# Editing an antibody Fv against a Streptomyces carrier domain-containing protein

The target was a carrier domain-containing protein from Streptomyces, possibly a single domain of it.

Target (residues unprefixed): MNEQESVAREMTAIWCEVLDLGADEMDPDESLFEVGGTSLQAVKLMTRIQEAFGVELELTVVFAEGSVARLTELVEADLLAELDALEPAEVERLLREEAQNG

Starting Fv (heavy chain H:, light chain L:, each numbered sequentially): VH: QVQLVQSGAEVKKPGASVKVSCKASGYTSAAQRINWVRQAPGQGLEWMGWILPIYDKTNYAQKVQGRVTMTADTSTSTAYMDLRSLRSDDTAVYYCARPMPGPRPSSRFAMDVWGQGTTVTVSS VL: DIVMTQTPLSLSVTPGQPASISCKSSQSLVDSNGDTYLYWYLQKPGQPPQLLIYEVSNRFSGVPDRFSGSGSGTDFTLKISRVEAEDVGIYYCMQFLDRLSTFGQGTKVEIK

All structures and effects on binding described here were computed by a prediction model, not measured in a laboratory.

## H:Y55F/H:P101Y

H:Y55F/H:P101Y was predicted to be deleterious relative to the starting design, the first baseline. H:Y55 in CDR-H2 had grazed L79, L80 and L83, while H:P101 in CDR-H3 had rested against Q50 and G54. The candidate could not be placed reliably, so the cause remained unclear.

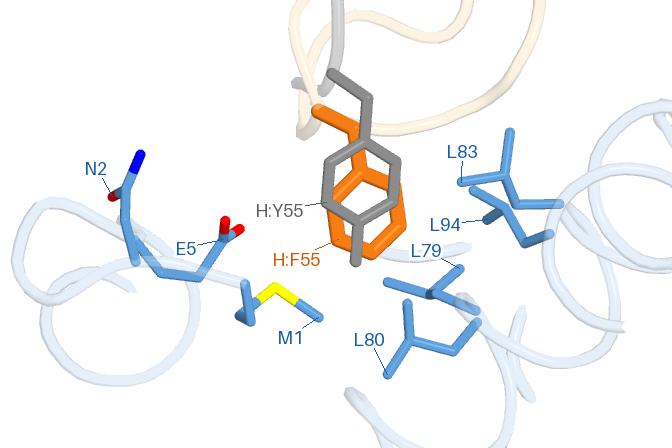
H:Y55F near L79, L80 and L83, with the old side chain gray, the new one orange and target residues blue. Dashes in these pictures mark polar contacts in a single prediction; the text goes by what most predictions agree on, which may be fewer bonds.

## H:I54N/H:Y55L

The prediction for H:I54N/H:Y55L was deleterious. H:I54 in CDR-H2 had lain against S6. A polar asparagine may have suited that spot less well, but there was no dependable structure to check, and H:Y55L could equally have been responsible.

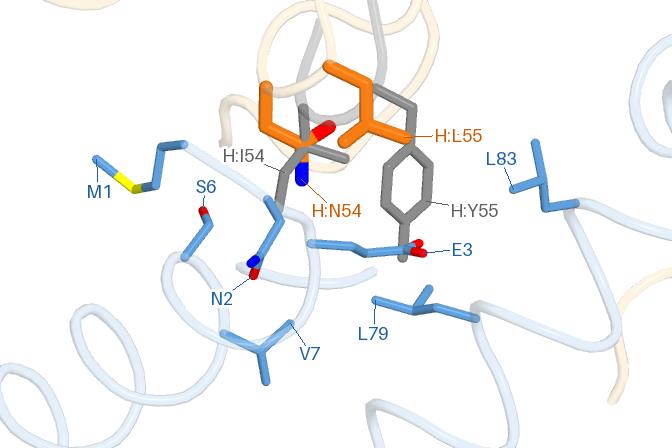
H:I54N/H:Y55L with S6, V7, L79 and L83.

## H:S29Y/H:R33N

H:S29Y/H:R33N, both in CDR-H1, was predicted to be deleterious. H:S29 had hydrogen-bonded to the A52 backbone, whereas tyrosine found no lasting partner. H:R33 had formed a salt bridge with E82, which the shorter, uncharged asparagine hardly reached. Either loss could have mattered.

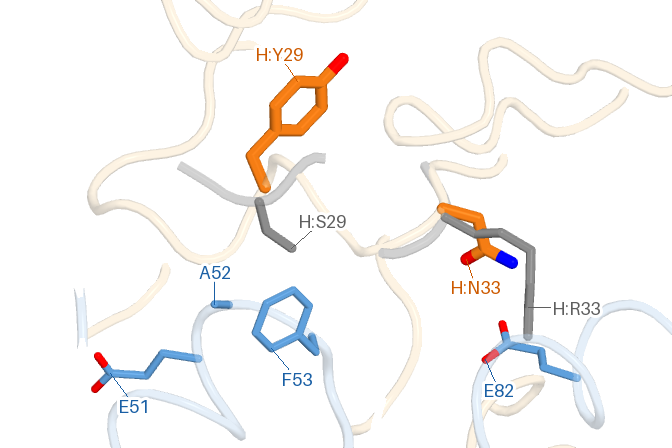
H:S29Y/H:R33N with E51, A52, F53 and E82.

## H:Y27P/H:Y55E

A strongly deleterious effect was predicted for H:Y27P/H:Y55E. H:Y27 in CDR-H1 had leaned on E51. Proline might have distorted that loop, and glutamate brought charge to a position facing target leucines, but no trustworthy complex emerged to support either idea.

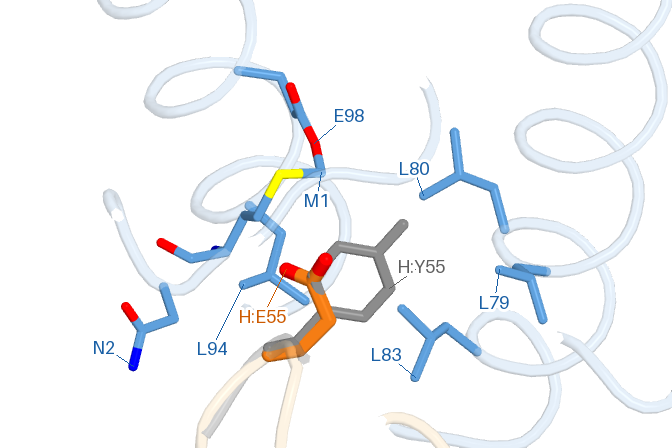
H:Y55E overlaid on the baseline pose, near L79, L80 and L83.

## H:Y27F/H:A30R/H:Y55L

H:Y27F/H:A30R/H:Y55L was predicted to be deleterious. H:R30 made a salt bridge with E10, which alanine had only brushed, H:L55 met E3 instead of the leucines, and H:I54 gained V7. However, H:F27 scarcely reached E51, H:S29 lost A52, and L:R99 in CDR-L3 stopped packing against L86. A new salt bridge did not guarantee a better design.

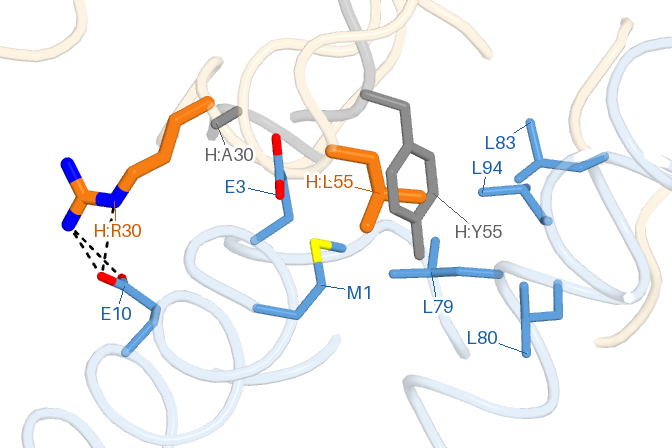
H:A30R/H:Y55L with E3, E10, L79, L80 and L83.

## H:Y55R/H:P101A

H:Y55R/H:P101A came out as strongly deleterious in the prediction. The binder's placement was uncertain. Plausible costs were a charge beside the leucines and removal of the rigid proline that had met Q50 and G54.

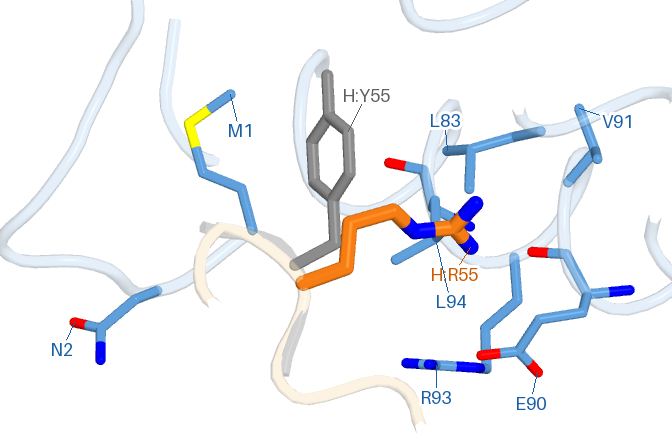
H:Y55R overlaid on the baseline pose, near L83, E90 and L94.

## H:Y27K/H:Y55S

The candidate H:Y27K/H:Y55S was predicted to be strongly deleterious, leaving the starting design as the baseline. It removed the aromatic rings beside E51 and the leucines, and yielded no reliable arrangement from which to read new contacts.

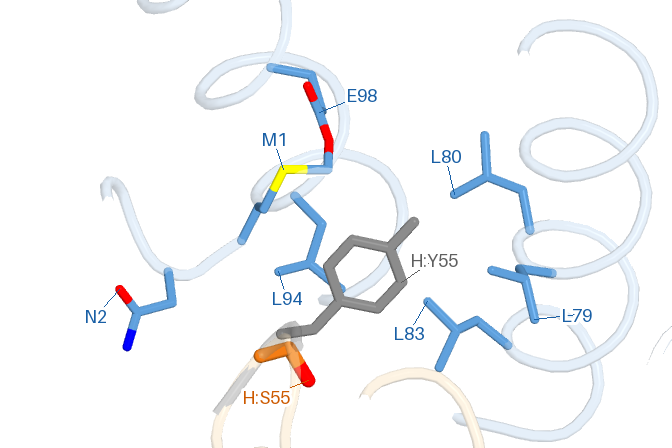
H:Y55S overlaid on the baseline pose, near L79, L80 and L83.

## H:A31G/H:I54L

H:A31G/H:I54L was predicted to be beneficial and became the baseline. H:A31 in CDR-H1 had packed against F53, which glycine only skimmed. H:L54 kept the S6 contact and added M1, E5 and F53, suggesting that the smaller residue made room for the differently branched leucine. Elsewhere, H:W50 moved from L86 to L83, H:T74 met E5, and L:R99 lost its packing against L86 and E87.

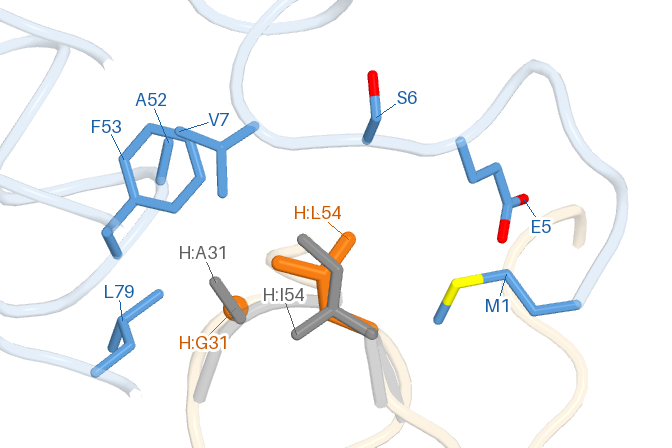
H:A31G/H:I54L with M1, E5, S6, A52 and F53.

## H:Y27E/H:R108N/L:D98E

For H:Y27E/H:R108N/L:D98E, the predicted effect was strongly deleterious. H:R108 in CDR-H3 had formed salt bridges with D78 and E82, which asparagine could not reproduce, and H:E27 risked repulsion from E51. L:D98 in CDR-L3 had had no stable partner. Without a credible complex, these explanations remained inferences.

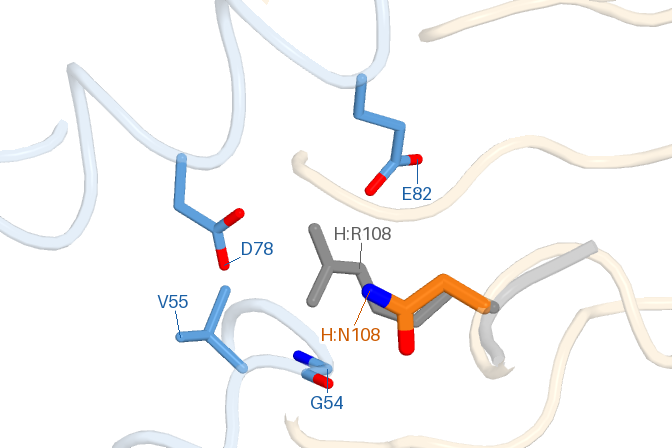
H:R108N overlaid on the baseline pose, with G54, V55, D78 and E82.

## H:P103R

The single edit H:P103R was predicted to be beneficial and was carried forward. This CDR-H3 proline had touched E56, while arginine lay against both E56 and E58. A long, positive side chain probably suited this acidic target loop, although no salt bridge appeared in this candidate.

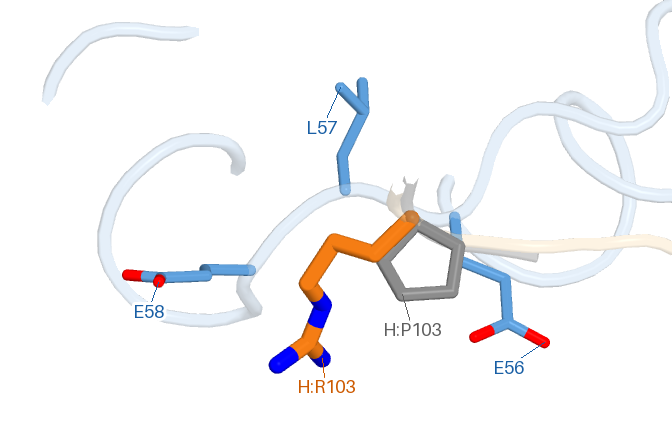
H:P103R beside E56, L57 and E58.

## H:Y27Q/H:G31P/H:L54W

H:Y27Q/H:G31P/H:L54W was predicted to be strongly deleterious. Tryptophan retained S6 and F53 and added V7, E10 and L79. But H:P31, lacking a backbone NH, lost the hydrogen bond that glycine made to A52 in the baseline, and H:Q27 kept only a faint touch of E51 where tyrosine had engaged R48 and E51. H:Q32 also lost G54, and H:Y55 lost L83. Those losses apparently outweighed the extra packing.

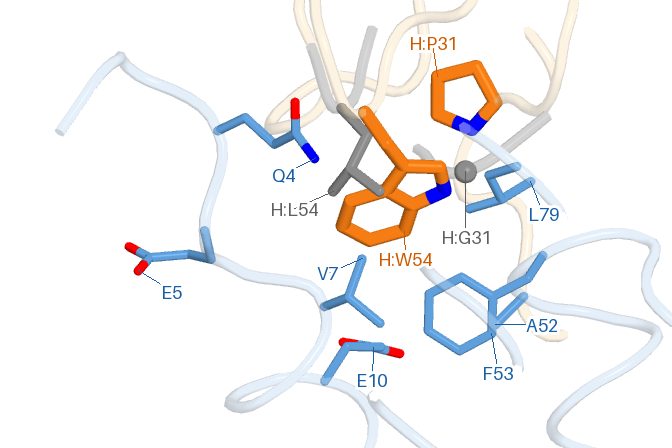
H:G31P/H:L54W with V7, E10, A52, F53 and L79.

## H:S29L/H:L52F

A beneficial effect was predicted for H:S29L/H:L52F, and both edits joined the baseline. Their own contacts did not explain it: H:L29 gave up serine's faint contact with E51 and A52, and H:F52 in CDR-H2 merely grazed L79, E82 and L83, whereas leucine had packed against L83.

The gain may have come from a shift of the whole binder. H:T28 now hydrogen-bonded backbone to backbone with E51 and lay against A52, and H:R108 packed against E82. In exchange, H:G31 and L:R99 lost hydrogen bonds to A52 and E82, respectively, and H:L54 left F53.

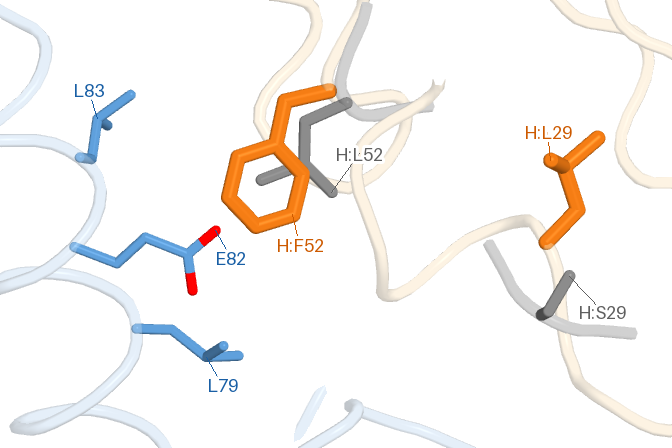
H:S29L/H:L52F with L79, E82 and L83, the old binder overlaid on the new pose.

## H:R108Y/L:F60A

H:R108Y/L:F60A was predicted to be strongly deleterious. No dependable structure resulted. Because L:F60 in CDR-L2 had made no persistent target contact, losing the arginine's pairing with D78 and E82 was the likelier cause, though an indirect light-chain effect remained possible.

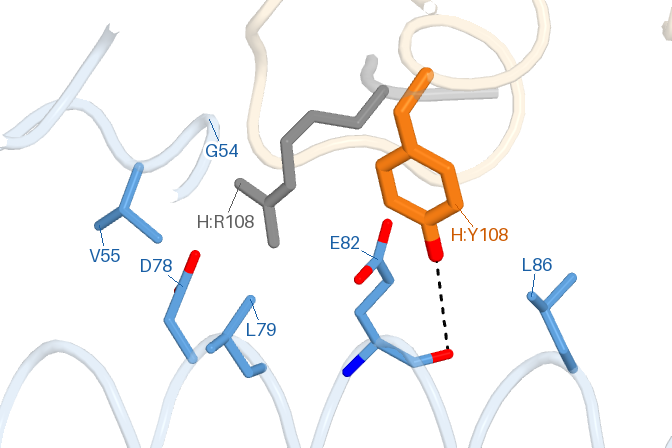
H:R108Y with G54, D78, L79 and E82.

## H:T28S/H:L54R/H:R108N

The prediction for H:T28S/H:L54R/H:R108N was strongly deleterious. The edits trimmed the threonine beside A52, put a charge where leucine had met V7, and again removed the arginine serving D78 and E82. The binder had no convincing placement, and these possible costs could not be separated.

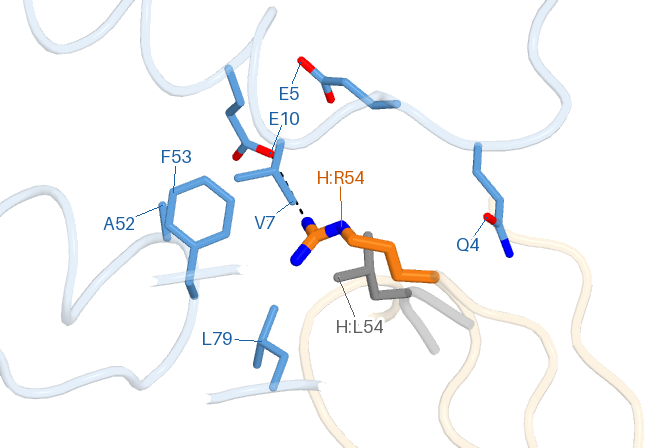
H:L54R with V7, E10, F53 and L79.

## H:Y55W/H:P105I/H:S107W

H:Y55W/H:P105I/H:S107W, predicted to be beneficial, became the baseline. H:Y55 had by now settled against E3, L79, L80 and L83. Tryptophan kept the leucines, perhaps covering them better with its larger ring. In CDR-H3, H:I105 retained proline's contacts with A81 and E82 but not D78, while H:W107, like serine, had no steady partner.

H:R33 gained L83, and L:R99 hydrogen-bonded to the A81 and E82 backbones. Packing was lost between H:R103 and E56, and between H:R108 and both G54 and E82. No individual edit could be credited.

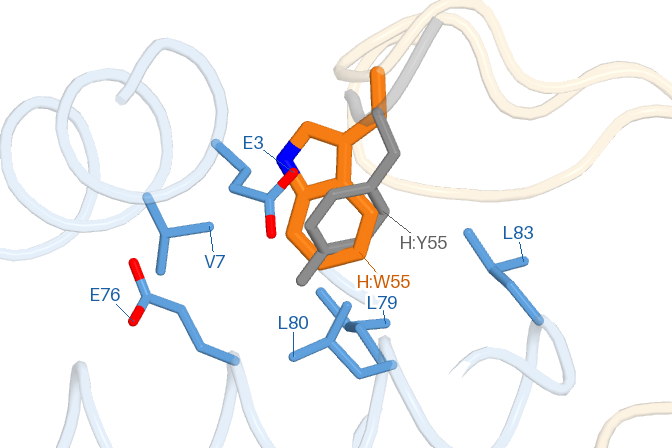
H:Y55W with E3, L79, L80 and L83.

## H:R103G/L:N33E

H:R103G/L:N33E was predicted to be strongly deleterious. The baseline's H:R103 had formed a salt bridge with E58. In the candidate, the binder shifted and glycine only brushed E65 and R70. Neither L:N33 nor L:E33 in CDR-L1 engaged the target steadily, which pointed to the lost arginine, in agreement with H:P103R.

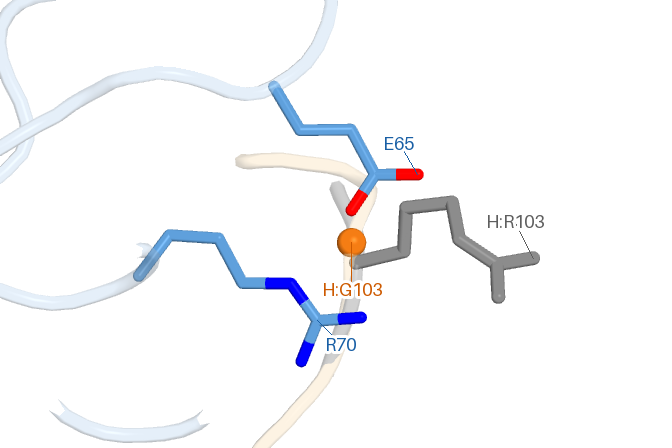
H:R103G with E65 and R70, the old binder overlaid on the new pose.

## The resulting design and the target's preferences

The best design carried H:S29L/H:A31G/H:L52F/H:I54L/H:Y55W/H:P103R/H:P105I/H:S107W and an unchanged light chain. Together, these edits were predicted to be strongly beneficial relative to the start, with a confidently modelled interface.

Final Fv: VH: QVQLVQSGAEVKKPGASVKVSCKASGYTLAGQRINWVRQAPGQGLEWMGWIFPLWDKTNYAQKVQGRVTMTADTSTSTAYMDLRSLRSDDTAVYYCARPMPGRRISWRFAMDVWGQGTTVTVSS VL: DIVMTQTPLSLSVTPGQPASISCKSSQSLVDSNGDTYLYWYLQKPGQPPQLLIYEVSNRFSGVPDRFSGSGSGTDFTLKISRVEAEDVGIYYCMQFLDRLSTFGQGTKVEIK

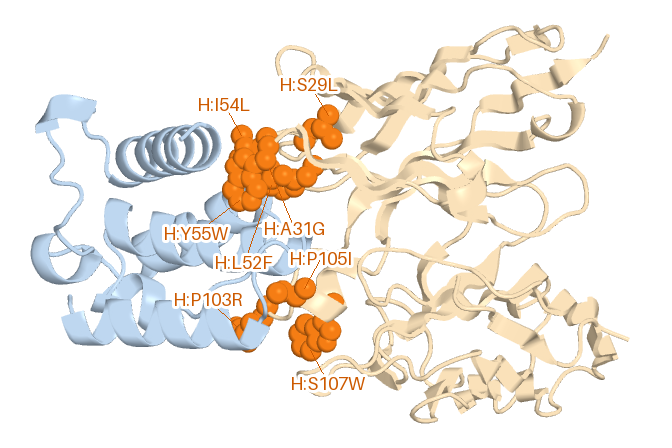
The whole final complex, with the target pale blue, the binder pale orange and side chains that differ from the start as orange spheres.

The predictions favored arginines facing the target's acidic residues: H:R33 at E82, H:R108 at D78 and E82, and H:R103 at E58. Only H:P103R was tested alone, making it the firmest lesson. They also favored aromatic side chains over the helical patch of L79, L80 and L83, supplied by H:W50, H:F52 and H:W55, with a medium-sized hydrophobic H:L54 beside S6.

Hydrogen bonds to the target's backbone appeared to position the loops: H:T28 and H:Q32 with E51, H:G102 with G54 and E56, and L:R99 with A81 and E82. Nonpolar H:P101, H:I105 and H:F109 added packing nearby.

The predictions disfavored candidates that removed those heavy-chain arginines, replaced H:Y27 or H:P101, put asparagine, arginine or tryptophan at H:54, or made H:55 nonaromatic; even phenylalanine there belonged to a losing candidate. All of those edits came in combinations, so they marked risks to avoid rather than proven individual causes.